# Side-chain changes in a minibinder against a GreA/GreB family elongation factor

The target is a GreA/GreB family elongation factor from Alphaproteobacteria.

Target sequence: MWTGKGCILTFSDFTILEQLQRNITDRRTAFARLLEHKLENAELMTREDIPPIVATLNSRVRYRIGDADSQVRLLTPDPTQGMVGLSLPLTTMRGMGLLGLAEGEAIALLRDGETTPERIALEGVLYQPEAALRKMAERANTRPALRLVHDAGAPMPSLRPDLAGDDDPGPSAA

Starting binder: SLEELRDAVILYYFRKYRRRGLRARVRIRRLRDRRGREVYILEFRASDGSRLTVIIVGDQVYVYEN

All structures and binding effects are model predictions and may differ from what experiments would show.

## Variant 1: E to R at position 3, D to N at 7, V to L at 26, I to V at 56

In the starting binder, the first reference, E3 lies near the like-charged target E18, and D7 touches target F11. Binder V26 packs against target L44 and shares a backbone hydrogen bond with it, while I56 has no steady contact.

Predicted affinity is higher, and this variant becomes the reference. The pose shifts, N7 and L26 keep their predecessors' contacts, and R3 lies near target R22. Removing negative charge near target E18 or enlarging the side chain against target L44 may help, but neither is isolated.

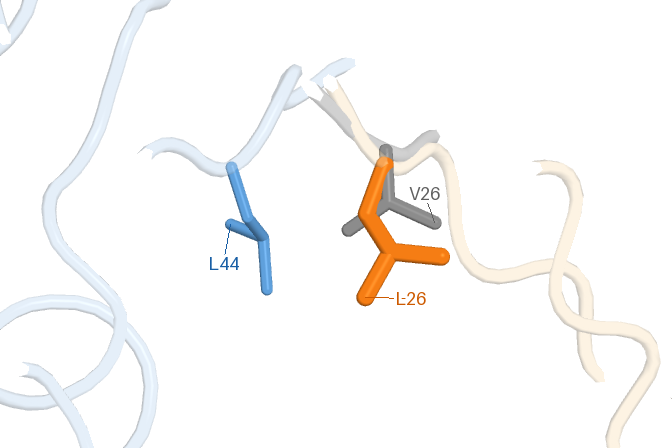
V to L at position 26 beside target L44, with the old side chain gray, the new one orange and the target blue. Only one of the repeated predictions is pictured each time, with dashes for its possible hydrogen bonds; the text counts only contacts that most of the models share.

## Variant 2: R to D at position 25

R25, on the binder's first strand, forms a salt bridge with target E43 and rests against target M45. Carrying aspartate, the design is probably a far weaker binder than the reference. No reliable pose emerges, plausibly because the short acid repels target E43 and offers little packing surface.

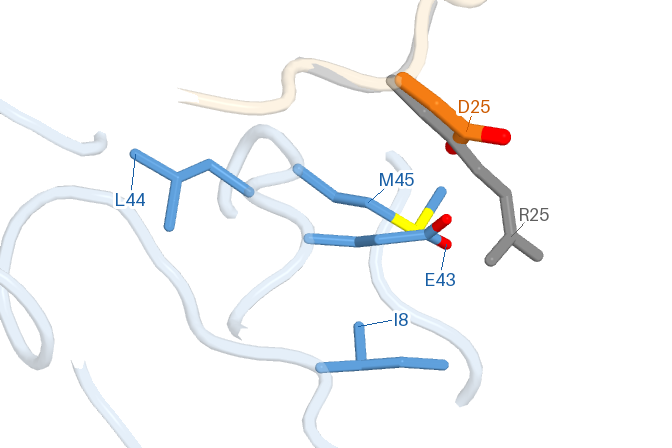
R to D at position 25, overlaid on the reference pose near target I8 and E43–M45.

## Variant 3: L to Y at position 11, A to G at 24, R to H at 25, R to M at 45

Binder L11 touches target F11, A24 grazes the target, and R25 and R45 both pair with target E43. The variant probably binds far less strongly. It cannot be placed confidently, perhaps because both salt bridges are removed and glycine loosens the strand.

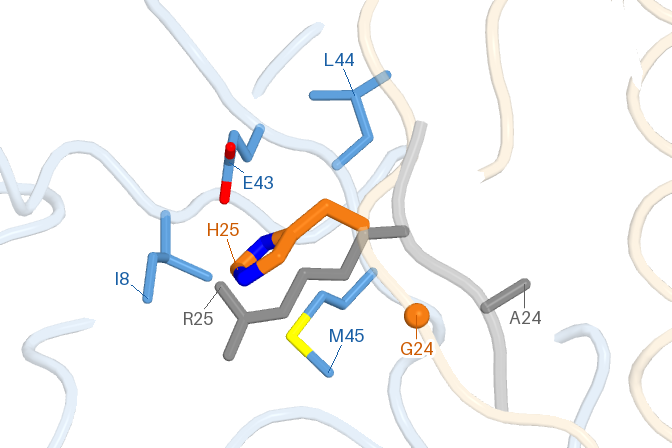
R to H at position 25 and A to G at 24, overlaid near target I8 and E43–M45.

## Variant 4: R to T at position 30

R30, further along the binder's first strand, only brushes target Q21. As a result of the change, predicted affinity is neither gained nor lost. T30 has no lasting contact, suggesting that the original one contributes little.

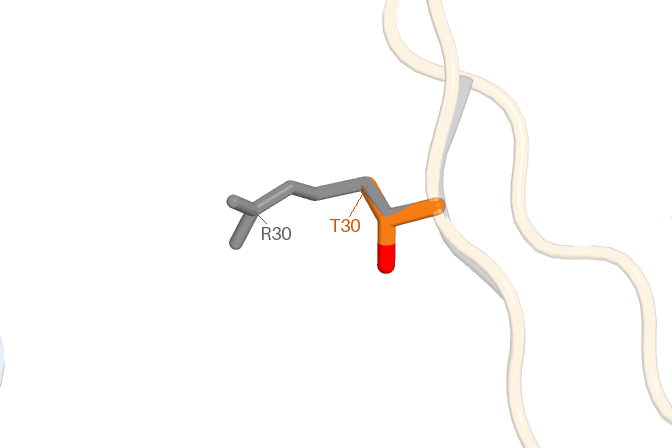
R to T at position 30, with no target residue close enough to draw.

## Variant 5: R to K at position 45

R45 reaches from the binder's second strand to target E43. Once lysine is introduced, the modelled interaction persists at about the same strength. K45 loses the salt bridge, which therefore seems dispensable here.

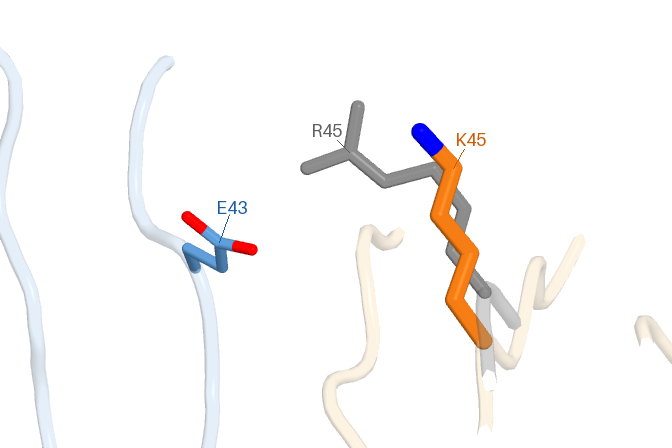
R to K at position 45 beside target E43.

## Variant 6: R to E at position 15

R15, on the binder's helix, has no steady target contact in the reference. The predicted effect is favorable for binding, and this variant becomes the reference. The pose shifts, but E15 also lacks a partner, so the contacts do not explain the gain.

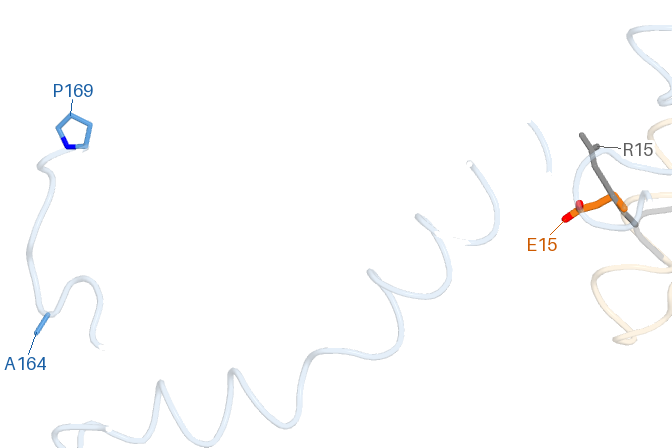
R to E at position 15 with target A164 and P169.

## Variant 7: R to K at position 3, L to E at 11, R to K at 25, R to E at 27

Binder R3 now pairs with target E18, and L11 touches target F11. Binder R25 contacts target W2, E43 and M45, while R27 lies against target E43.

Predicted affinity is far lower than the reference's. No dependable pose is found; losing R25 while adding an acid beside target E43 may be responsible.

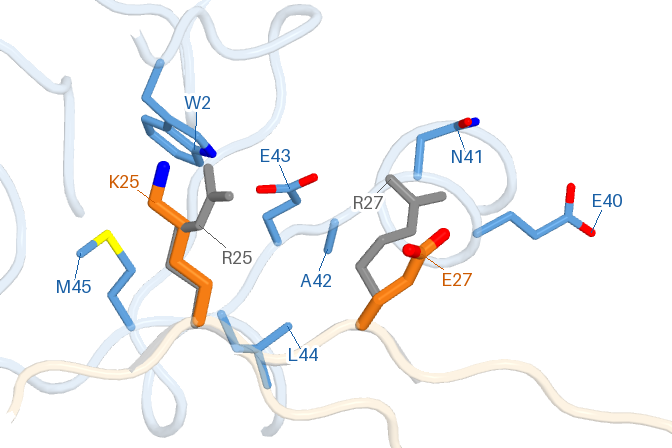
R to K at position 25 and R to E at 27, overlaid near target W2 and E40–M45.

## Variant 8: L to F at position 22, R to K at 23, R to V at 25, I to F at 28

In a binder loop, L22 grazes target D49 and R23 rests on it. Binder R25 pairs with target E43, and I28 touches target F14.

Carrying these changes, the design is probably a far weaker binder. K23 still meets target D49, F28 touches target F14 and L44, and V25 lies against target E43 and M45. Valine cannot form the salt bridge, one possible cause.

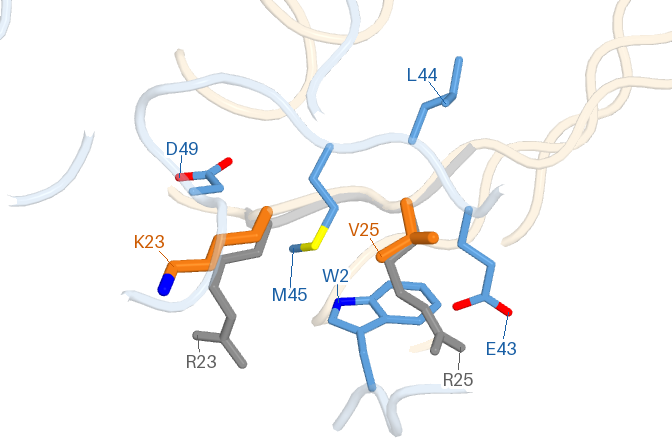
R to V at position 25 and R to K at 23 with target W2, E43–M45 and D49.

## Variant 9: R to E at position 3, L to F at 22, A to R at 24, R to K at 25

Binder R3 and R25 pair with target E18 and E43 respectively, while L22 and A24 skim target D49. The variant probably binds far less strongly. Its placement is uncertain: E3 may repel target E18, R24 may crowd the interface, and K25 may substitute poorly for arginine.

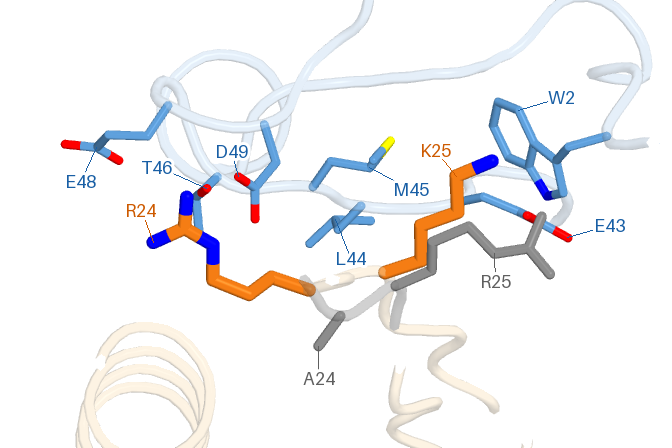
R to K at position 25 and A to R at 24, overlaid near target residues including E43–T46 and D49.

## Variant 10: R to Y at position 25, R to L at 27, I to R at 28, R to M at 45

Binder R25, R27 and, marginally, R45 contact target E43, while I28 meets target F14. As a result of these changes, much predicted affinity is lost. No reliable pose remains, plausibly because positive charge moves from an acidic patch to a hydrophobic one.

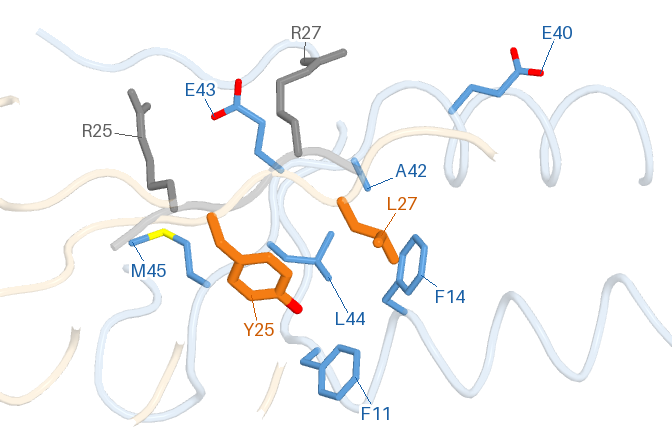
R to Y at position 25 and R to L at 27, overlaid near target residues including A42–M45.

## Variant 11: I to V at position 10, L to E at 11, L to A at 52

Binder helix residues I10 and L11 both touch target F11; L52, on the third strand, has no steady contact. Once these changes are introduced, the modelled interaction strengthens, and this variant becomes the reference.

V10 stays on target F11, E11 loses contact, and binder I28 now also reaches target L44. Less bulk around target F11 may let the binder seat better.

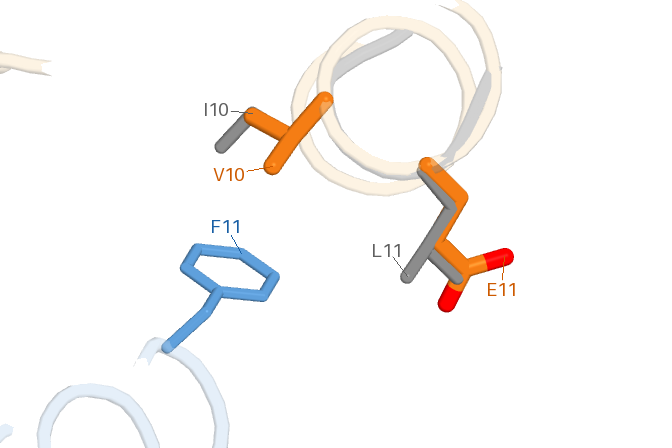
I to V at position 10 and L to E at 11 beside target F11.

## Variant 12: V to I at position 10, Y to F at 13, L to P at 31

Of these binder residues, only V10 steadily touches the target, at F11. The predicted effect is unfavorable for binding. I10 keeps that contact, and the others gain none. Added bulk at position 10 or a proline in the strand could account for the loss.

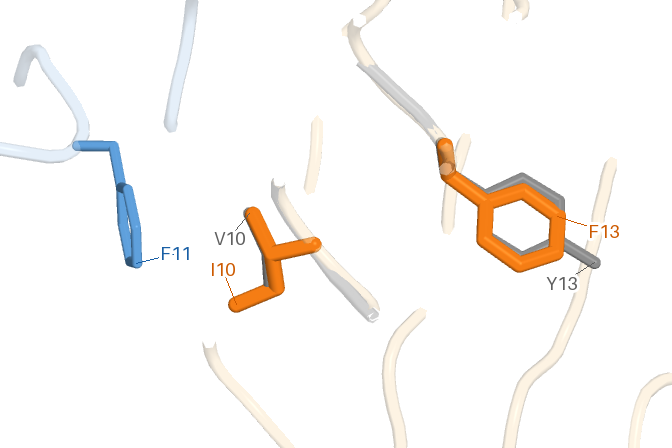
V to I at position 10 and Y to F at 13 with target F11.

## Variant 13: R to P at position 6

Binder R6 forms a salt bridge with target E18. Predicted affinity is far lower with proline. The bridge disappears, and binder R30 pairs with target E18 in a shifted pose. Proline probably also distorts the helix.

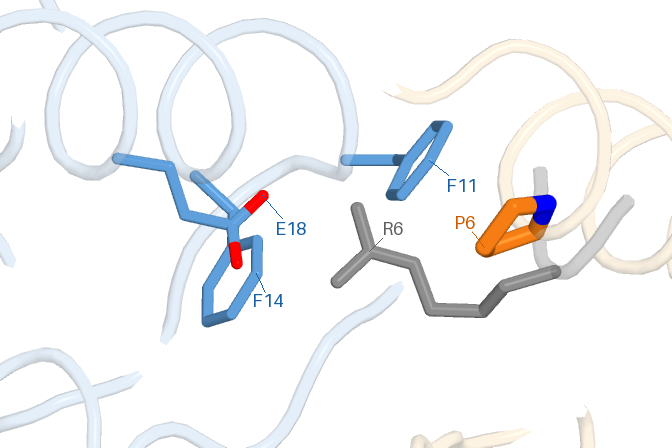
R to P at position 6 with target F11, F14 and E18.

## Variant 14: R to N at position 18, I to W at 28, R to K at 45

Binder I28 sits among target F11, F14 and L44, while R18 grazes target E48 and R45 pairs with target E43. Carrying these changes, the design is probably a far weaker binder.

N18 and K45 lack steady contacts. W28 keeps target F14 but trades F11 and L44 for packing and a hydrogen bond with target L39. Since K45 alone appears neutral in variant 5, an oversized tryptophan is a likelier cause.

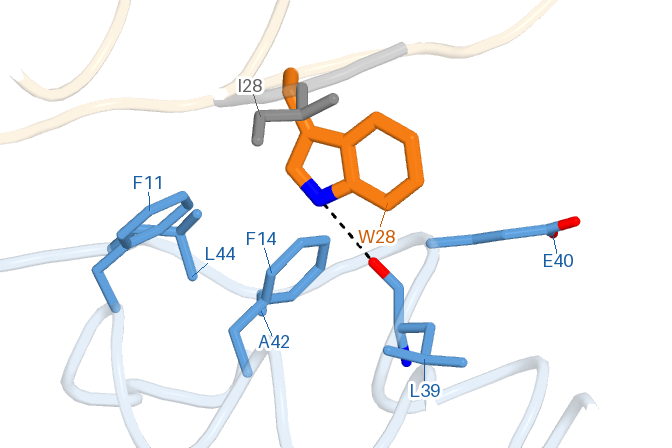
I to W at position 28 among target residues including F11, F14, L39 and L44.

## Variant 15: V to I at position 10

Binder V10 rests against target F11. The isoleucine variant probably binds less strongly. The contact survives in a shifted pose, suggesting that even one extra carbon fits less well. This supports a role for valine in variant 11's predicted gain.

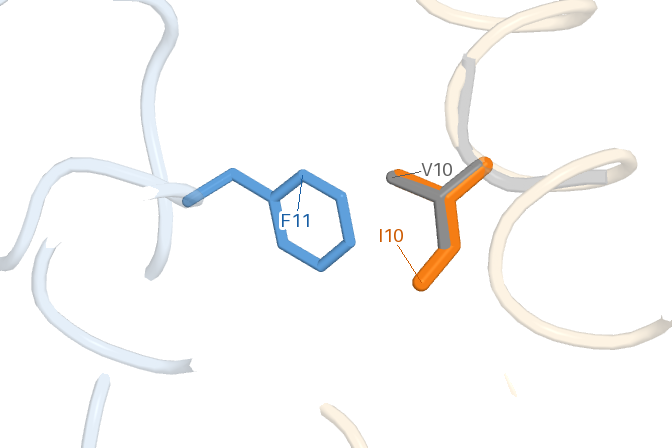
V to I at position 10 beside target F11.

## Variant 16: N to M at position 7, R to V at 18, L to P at 26, R to K at 27

Binder N7 touches target F11, R18 grazes target E48, L26 hydrogen-bonds to target L44, and R27 meets target E43. As a result of these changes, predicted affinity falls sharply. No credible pose emerges, possibly because proline lacks the backbone amide hydrogen used in strand pairing.

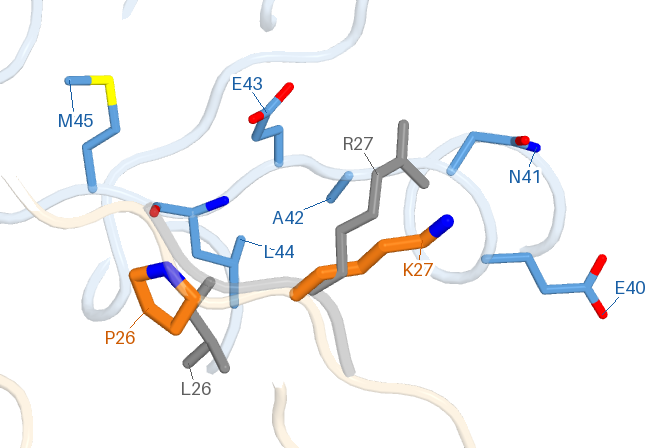
R to K at position 27 and L to P at 26, overlaid near target E40–M45.

## Variant 17: L to A at position 26

Binder L26 engages target L44 through both backbone and side chain. Once alanine is introduced, the modelled interaction weakens. A26 keeps the hydrogen bond but loses the packing, so leucine's hydrophobic surface appears to matter, even though binder F14 now reaches target L44.

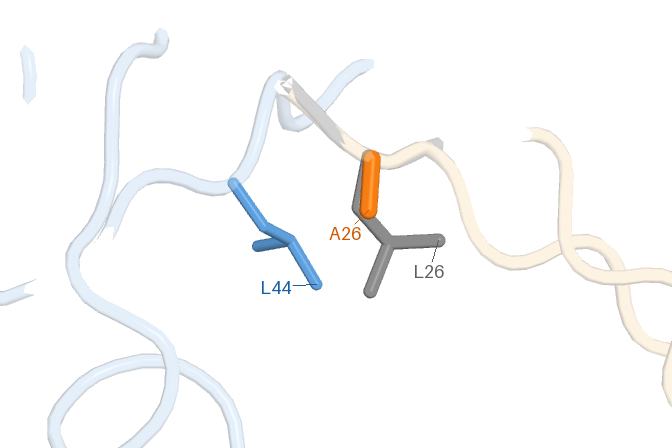
L to A at position 26 beside target L44.

## Variant 18: A to M at position 8, A to E at 24, L to P at 26

Binder A8 has no steady contact, A24 skims target L44, M45 and D49, and L26 pairs with target L44. The predicted effect is strongly unfavorable for binding. The binder cannot be placed reliably; proline may again break strand pairing, and E24 may repel target D49.

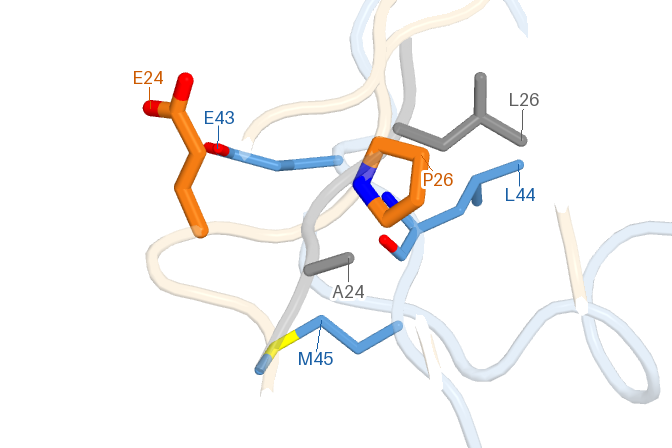
L to P at position 26 and A to E at 24, overlaid near target E43–M45.

## Variant 19: R to K at position 6, L to Y at 22, R to E at 23, D to E at 59

Binder R6 pairs with target E18, R23 and, faintly, L22 touch target D49, and D59 has no steady contact. Predicted affinity is lower than the reference's. K6 keeps the salt bridge, and Y22 and E59 add no contacts. E23 puts an acid beside target D49, making repulsion a plausible cause.

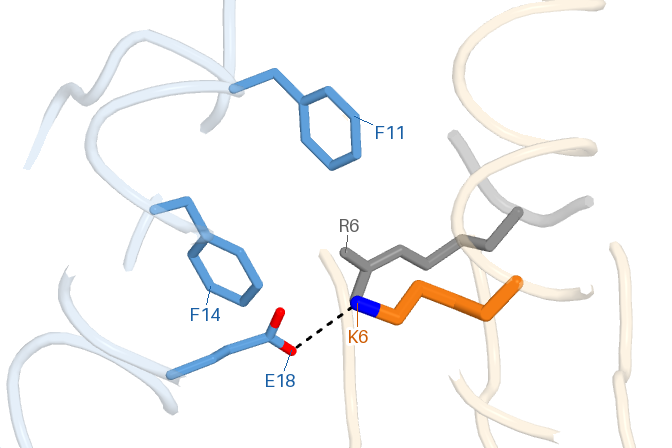
R to K at position 6 with target F11, F14 and E18.

## The final design and what the predictions favor

Variant 11, which also carries the changes of variants 1 and 6, is the best design and is predicted to bind far better than the start.

Final binder: SLRELRNAVVEYYFEKYRRRGLRARLRIRRLRDRRGREVYILEFRASDGSRATVIVVGDQVYVYEN

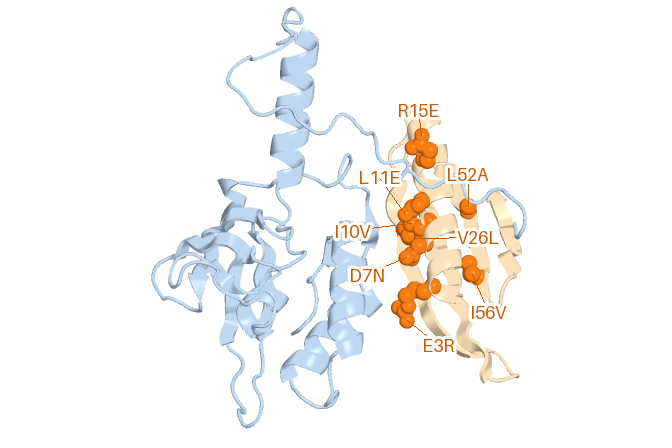
The final complex, with the target pale blue, the binder pale orange and side chains that differ from the start as orange spheres.

The predictions favor a binder strand that pairs with the backbone of target L44, supported by hydrophobic side chains of fitting size. Leucine outperforms alanine at binder position 26, and I28 spans target F11, F14 and L44. On the binder's helix, N7 and V10 meet target F11, with valine preferred to isoleucine, while binder F14 covers target M45 and T46.

Around this core, the predictions favor arginines facing target acids: R6 at E18, R23 at D49, and R25 and R27 near E43. Every variant replacing binder R25 fares far worse, although only aspartate is tested alone and R25's steady contact in the final complex is with target M45. Binder position 45 tolerates lysine, and position 15 prefers glutamate to arginine for no evident reason.

The predictions disfavor proline at binder position 6 and an acid at 25. Less certainly, since the evidence comes from combined changes, they also disfavor proline at 26, acids at 23, 24 or 27, and aromatic or positively charged side chains at 28.